Client: The target is a DUF3805 domain-containing protein from Spirochaetia.

Target sequence: MKRFRGTFFDLEYSDTWEMEIIENVPCFFDPDGIGALQAAAFREPEGTPFNPIEQLGAYLERHGLTLDTDRVAVFDLPSGLQAAACEFMKDDRFWLVNCIVKGDKMLLMLWNSDALPDADTAEAIGRTVMTIRFYD

Starting minibinder: MVDVLIKKTKEPNVSELDVEVYVEKGGEIKHYKMRLRPLSENGRFSFYFYDLAKAFAEYIYERVDPDSRVYIYIYFYN

Predicted structure:
């Protein structure tokens, strides 16, 4: 696994994947694959704790979608971070969104692809998400 | 050497997943657990959430001493 260190987080990603920073957002992708995983980091300006479900809802709303509560999962990462995830199709593209939070820190892990990813790609995304840690 | 045992309680038509990992070395046992829950009671997991459960188990497995014995249990509920 390769390591990426961001402003308040780090993560690991597949040895066969590449990383590019596009408009200050790190993007991770298999050069032989169909999509990319973006890691967008946010701080709450007033110091109020983020709610991951509320943030997923806000993200979808900004894209003209309504969050389907039947298609949202909630879980904790090994690092103790709270997470919520959803997936959807829009304009024939697949989206998978993980919102990971602790206090006033949020990491939005955004996967987007032309089609549903295969099992190896889905596994690589999940492995990366599980490695996420926030700095104190 | 690492031994991996996967035990399923039911075939998914799944609304909840529990993943438990037990790591035994030298008579000491460590226990790791992740719970995946849909937000609503009528929610259904997509393909990604099963891969998240596997990723949790793999995360623990890759970070344990190779002399450890690892037991992985995935529980499916409907």
């Amino acid at each position: 696994m390769k390591r990426f260190r961001g402003t308040f987080f780090d993560l690991e990603y597949s040895d066969t994947w590449e990383m590019e920073i596009i408009e200050n957002v790190p993007c991770f992708f298999d050069p032989d694959g169909i999509g990319a995983l973006q890691a967008a980091a946010f701080r709450e300006p007033e110091g109020t704790p983020f709610n991951p479900i509320e943030q997923l809802g806000a993200y979808l709303e900004r894209h003209g979608l309504t969050l389907d509560t039947d298609r949202v999962a909630v879980f904790d990462l090994p690092s103790g971070l709270q997470a919520a995830a959803c997936e959807f199709m829009k304009d024939d593209r697949f989206w998978l969104v993980n919102c990971i939070v602790k206090g006033d820190k949020m990491l939005l892990m955004l996967w987007n692809s032309d089609a549903l990813p295969d099992a190896d790609t889905a596994e690589a995304i999940g492995r990366t998400v599980m490695t996420i840690r926030f700095y104190d | 050497m690492v031994d991996v045992l996967i035990k399923k309680t039911k075939e998914p038509n799944v609304s909840e997943l529990d993943v438990e990992v037990y790591v035994e070395k030298g008579g000491e046992i460590k226990h790791y657990k992740m719970r995946l829950r849909p937000l609503s009671e009528n929610g259904r997991f997509s393909f990604y959430f099963y891969d998240l459960a596997k990723a949790f188990a793999e995360y623990i497995y890759e970070r344990v001493d190779p002399d450890s014995r690892v037991y992985i249990y995935i529980y499916f509920y409907n």

Consultant: All structures and binding outcomes here are computed predictions, with no affinity measurements behind them.

Client: The binder's loop residue S40 hydrogen-bonds to the target's D70 and the backbone of T69, and lies against both. Does S40Q cost us anything in binding?

Consultant: No cost; predicted binding holds about level. Glutamine touches and hydrogen-bonds to T69 but lets go of D70, while the binder's R37 picks up the target's V74. The gains and losses may roughly cancel. We stay with the starting design.

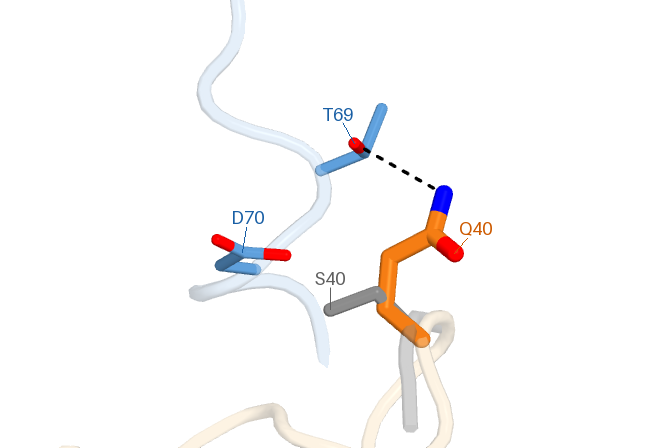
S40Q beside the target's T69 and D70, with the old side chain gray, the new one orange and target residues blue. These views use one predicted model apiece and draw its polar contacts as dashes; the description keeps to bonds found in a majority of the models.

Client: L36, on the binder's second strand, rests on the target's F75. If we make L36I, do we lose affinity?

Consultant: No, we are predicted to gain it, and this becomes the current lead. Isoleucine meets the same ring. It branches close to the backbone, which generally suits a strand, so it may steady this segment, though the contacts show no clear cause.

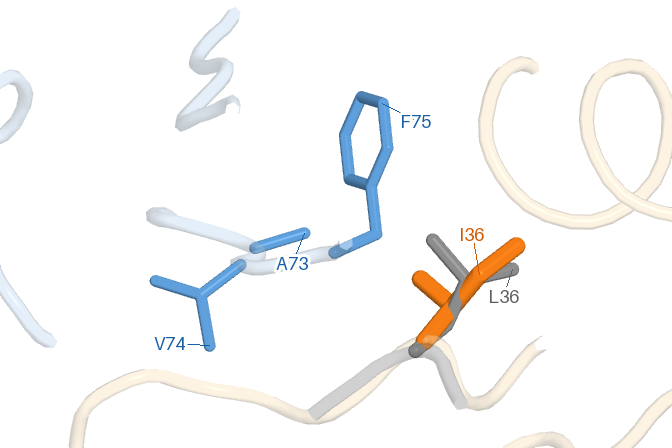
L36I near the target's A73, V74 and F75.

Client: Y59, in the binder's second helix, lies against the target's P78, M130 and T131. If the Y59T variant were made, would it lose grip?

Consultant: Yes, its predicted grip loosens, so we keep tyrosine. The variant has no reliable bound arrangement from which to read contacts. Threonine is probably too short to cover the largely nonpolar patch that the ring spans.

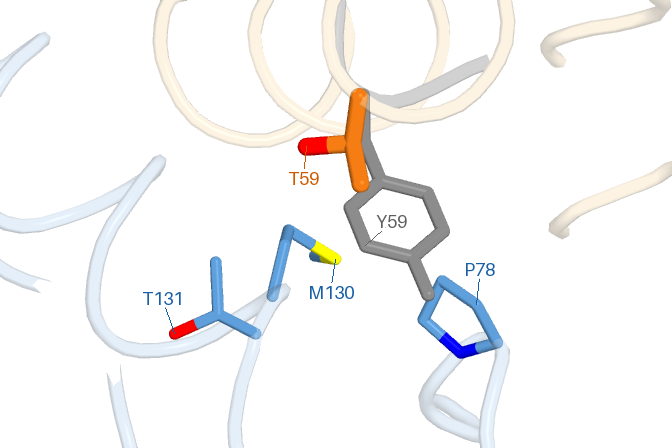
Y59T with the target's P78, M130 and T131.

Client: The binder's loop residue F45 touched the target's A73 at the start, but has no consistent partner in the current lead. Does F45L cost us binding?

Consultant: No, it brings a large predicted gain and joins L36I in the current lead. Leucine settles on A73. In the neighboring binder helix, D51, L52 and A55 gain the target's E123, V129 and M130 respectively, while the binder's F47 leaves the target's F94, L116 and P117. The smaller, more flexible side chain may let that helix seat better.

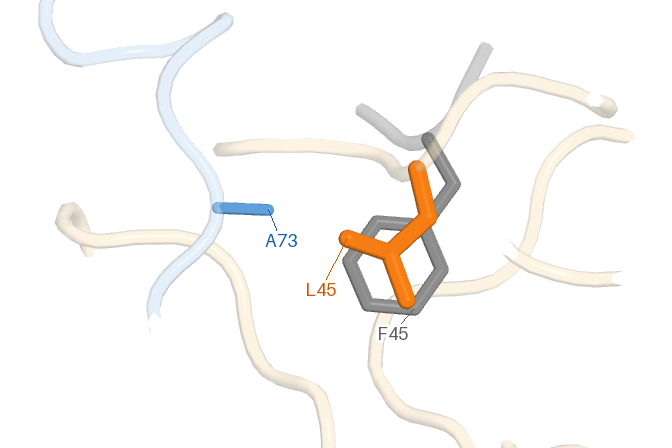
F45L beside the target's A73.

Client: In the current lead, the binder's S40 hydrogen-bonds to the target's D70 and T69 backbone, and touches T69. If we make S40K, do we lose affinity?

Consultant: Yes, predicted affinity falls, and serine stays. Lysine brushes both residues but loses the hydrogen bonds and forms no salt bridge with D70. Some contacts along the binder's helix also go. An opposite charge nearby is probably of little use without the geometry to pair.

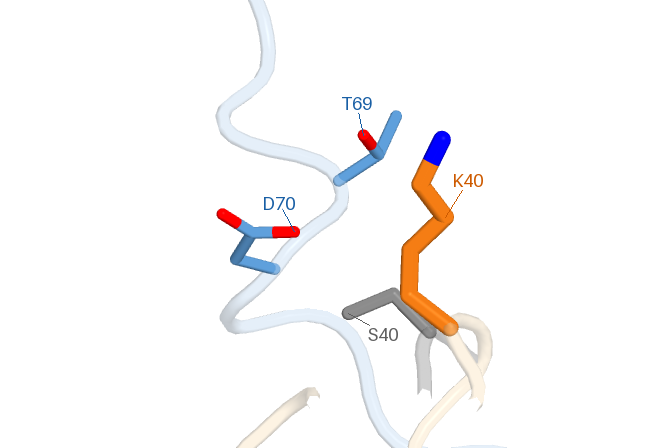
S40K with the target's T69 and D70.

Client: F49, in the binder's second helix, covers the target's A73 and A85. Would an F49M variant lose grip?

Consultant: Yes, its modelled grip loosens, so we keep F49. Methionine retains A73 but misses A85, and the binder's Y48 loses a hydrogen bond to the target's N98. The tiny alanine side chains likely leave a space that a broad ring fills better than a slim chain.

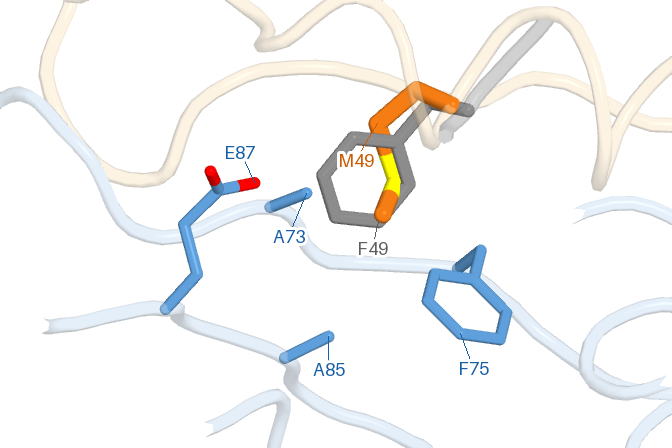
F49M among the target's A73, F75, A85 and E87.

Client: D51, on the same binder helix, sits against the target's A122 and E123. Does D51N cost us anything?

Consultant: No cost; computed binding is about the same, and the current lead stands. Asparagine keeps both neighbors. Removing a negative charge beside E123 might seem helpful, but the result suggests that this charge matters little.

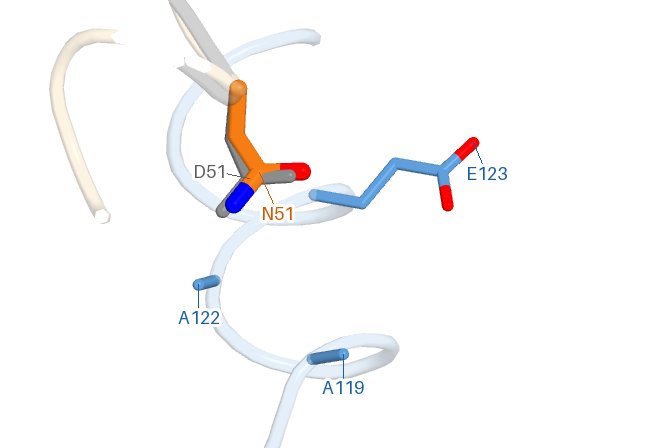
D51N near the target's A119, A122 and E123.

Client: R63, further along that binder helix, forms a salt bridge with the target's E12. If we make R63F, do we lose affinity?

Consultant: Yes, predicted affinity falls sharply, so arginine stays. Phenylalanine finds no lasting partner, and the binder's D51 and A55 lose the target's E123 and M130. The salt bridge probably secures this end of the helix, which an uncharged ring cannot do.

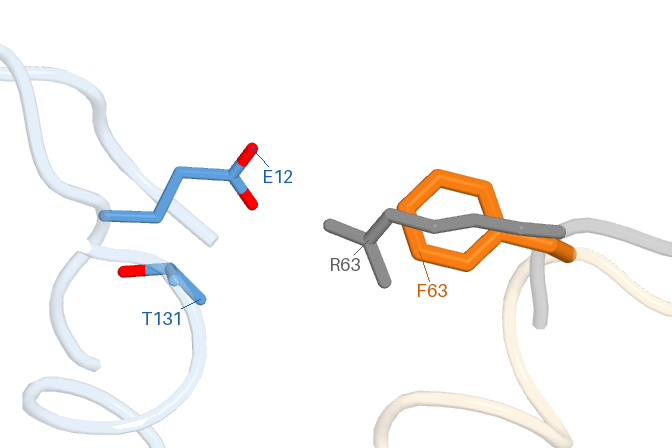
R63F with the target's E12 and T131.

Client: The binder's strand residue R37 makes a backbone-to-backbone hydrogen bond with the target's V74. Would the R37F variant lose grip?

Consultant: Yes, its grip is expected to loosen, and we keep R37. The backbone bond survives and the ring adds contact with V74, so the contacts don't explain the decline. Arginine may simply suit the target's overall negative charge better.

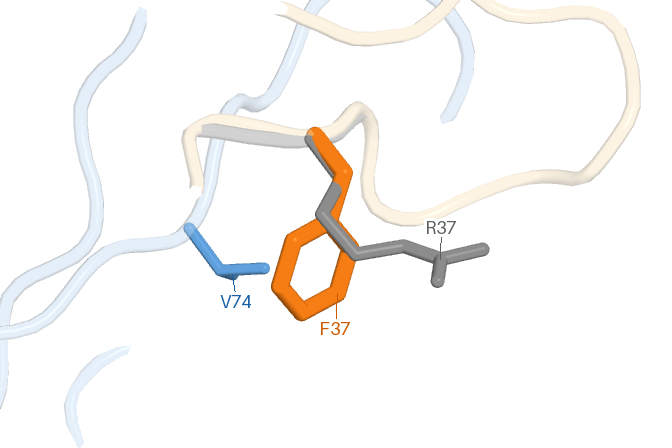
R37F beside the target's V74.

Client: Back to the binder's D51, against the target's A122 and E123. Does D51Y cost us binding?

Consultant: No, predicted binding holds, with no change of lead. Tyrosine keeps both contacts and extends to the target's A119, while the binder's Y48 loses the target's G126. Since aspartate, asparagine and tyrosine fare alike, this position seems tolerant of both size and charge.

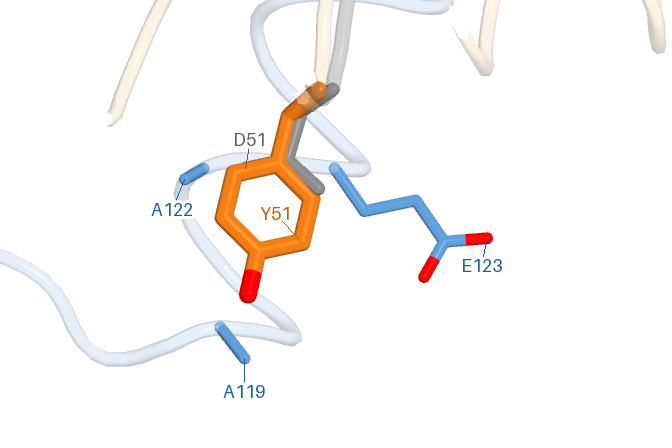
D51Y alongside the target's A119, A122 and E123.

Client: The binder's R63 still pairs with the target's E12. If we make R63E, do we lose affinity?

Consultant: Yes, computed affinity falls, so we decline the substitution. Glutamate holds no stable contact and carries the same charge as E12. The other contacts persist, which points to the missing salt bridge as the likely cause.

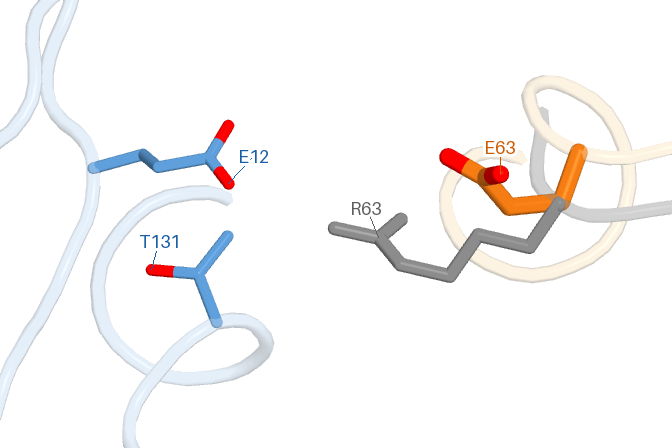
R63E near the target's E12 and T131.

Client: R44, in the binder's loop, hydrogen-bonds through its backbone to the backbone of the target's D70. Would R44N loosen our grip?

Consultant: Yes, the predicted grip loosens, and R44 remains. Asparagine preserves that bond, and the contacts offer no explanation. Arginine might contribute longer-range attraction to the acidic D70, or help shape the loop.

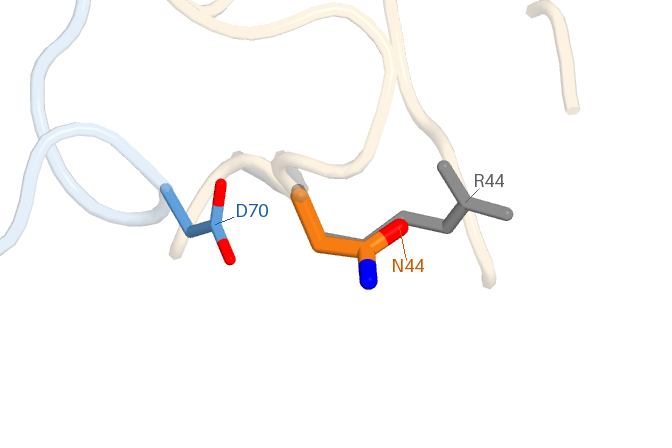
R44N beside the target's D70.

Client: The binder's loop residue L39 nestles against the target's I53, T69 and V72, with a backbone hydrogen bond to V72. Does L39K cost us anything?

Consultant: Yes, a great deal of predicted binding is lost, so leucine stays. Lysine keeps the backbone bond and touches I53 and V72, but loses T69. Placing a charge in this mostly hydrophobic spot probably means giving up water with no charged partner in return.

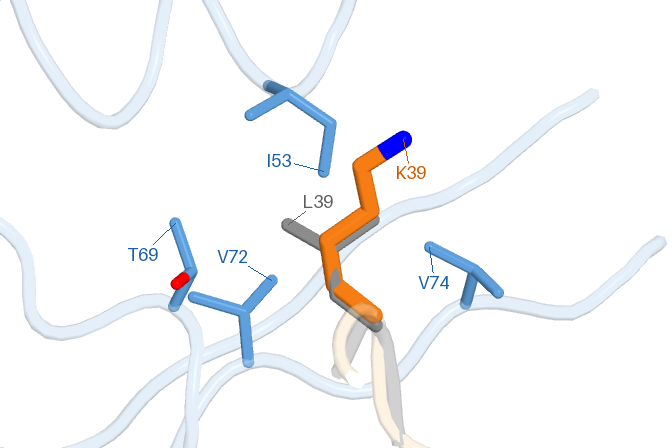
L39K among the target's I53, T69, V72 and V74.

Client: Consider the binder's S40 again, hydrogen-bonded to the target's D70 and T69 backbone. If we make S40N, do we lose affinity?

Consultant: Yes, modelled affinity falls, and we keep serine. Asparagine retains those bonds and adds another to T69, yet the binder's Y48, D51 and A55 lose interactions with the target's N98, E123 and M130. As with lysine, a change in the loop may unsettle the helix. Glutamine was tolerated, though in the starting design, so size alone is an uncertain explanation.

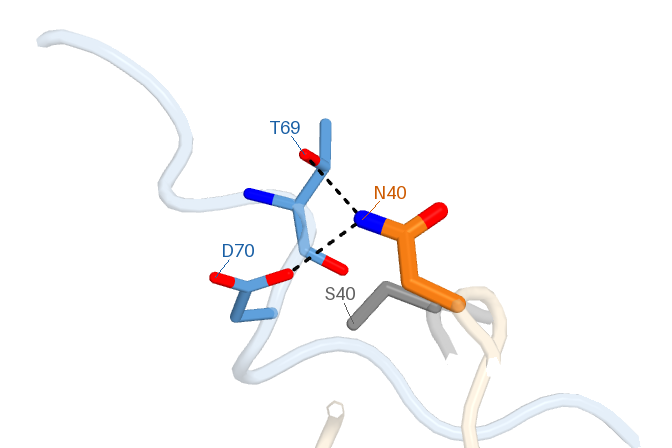
S40N with the target's T69 and D70.

Client: P38, in the binder's second strand, only grazes the target's V72 and A73. Would a P38A variant lose grip?

Consultant: No, its predicted grip tightens, and P38A joins L36I and F45L in the current lead. Alanine has just as little contact, so the benefit is probably indirect. Proline restricts the backbone, and replacing it may ease the flanking binder residues, R37 and L39, into their pairing with the target's strand.

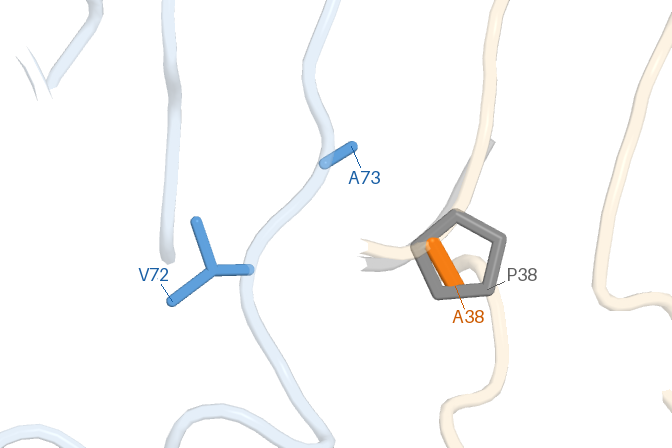
P38A near the target's V72 and A73.

Client: The new lead retains the salt bridge from its R63 to the target's E12. Does R63T cost us binding?

Consultant: Yes, the prediction is weaker binding, so R63 stays. Threonine makes no persistent contact, and the binder's D51 and A55 again lose the target's E123 and M130. Aromatic, acidic and small polar replacements all do worse, consistent with a need for a long, positive side chain.

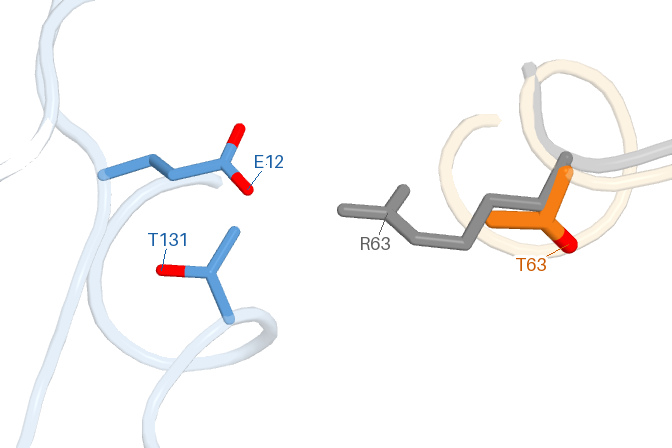
R63T with the target's E12 and T131.

Client: L52, in the binder's second helix, contacts the target's F75, G126, V129 and M130. If we make L52F, do we lose affinity?

Consultant: Yes, predicted affinity falls, and leucine is retained. The ring keeps those partners and also reaches the target's L96, N98 and I125. However, the binder's Y48 loses its packing and hydrogen bond with N98, and the binder's M34 comes off F75. The extra bulk likely crowds out well-placed neighbors.

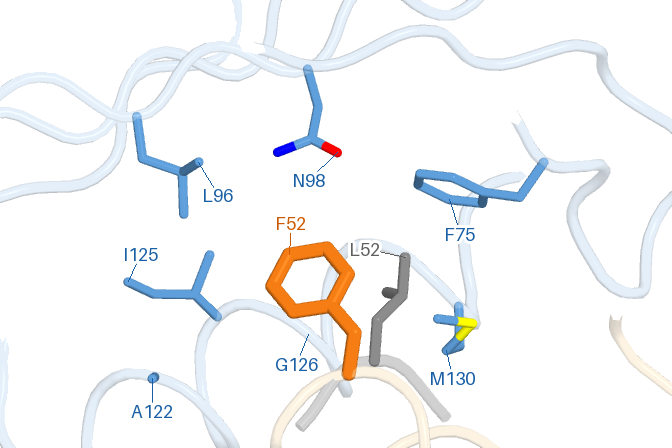
L52F among the target's F75, L96, N98, A122, I125, G126 and M130.

Client: The binder's L39 still sits against the target's I53, T69 and V72. Would the L39N variant lose grip?

Consultant: Yes, its computed grip loosens, and the current lead stands. Asparagine keeps the backbone bond and contact with V72 but loses I53 and T69, and the binder's Y48 parts from the target's N98. Together with the lysine result, this suggests that the site needs a hydrophobic side chain as well as backbone pairing.

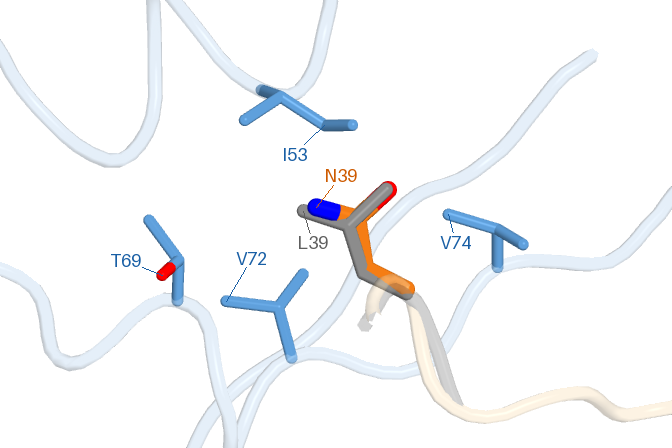
L39N among the target's I53, T69, V72 and V74.

Client: Which design comes out best overall?

Consultant: The one carrying L36I, P38A and F45L. It is predicted to bind far better than the start, with a confidently modelled interface, and F45L gave the largest step.

Final sequence: MVDVLIKKTKEPNVSELDVEVYVEKGGEIKHYKMRIRALSENGRLSFYFYDLAKAFAEYIYERVDPDSRVYIYIYFYN

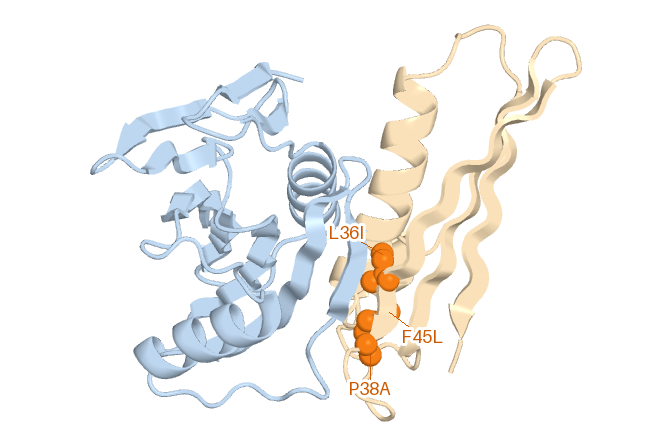
The final complex, with the target pale blue, the binder pale orange and side chains that differ from the start as orange spheres.

Client: What does this target want from a binder?

Consultant: The predictions favor a strand and loop that pair with the target's backbone at D70, V72 and V74, beside a helix covering its hydrophobic surface. In the binder's strand and loop, they prefer isoleucine at 36 against the target's F75, alanine over proline at 38, and leucine at both 39 and 45. Serine at 40 and the arginines at 37 and 44 are worth keeping, although the reasons are less clear.

On the binder's helix, they favor aromatic rings at 49, over the target's A73 and A85, and at 59, over its P78, M130 and T131. Binder position 52 suits leucine, which seems to leave room for Y48 to reach the target's N98, and 63 needs arginine for the target's E12. Binder position 51 is permissive.

The predictions argue against polar or charged side chains at binder position 39, trading away the rings at 49 or 59, extra bulk at 52 and breaking the salt bridge at 63. Added contacts at one position are a poor guide unless the neighboring residues keep theirs.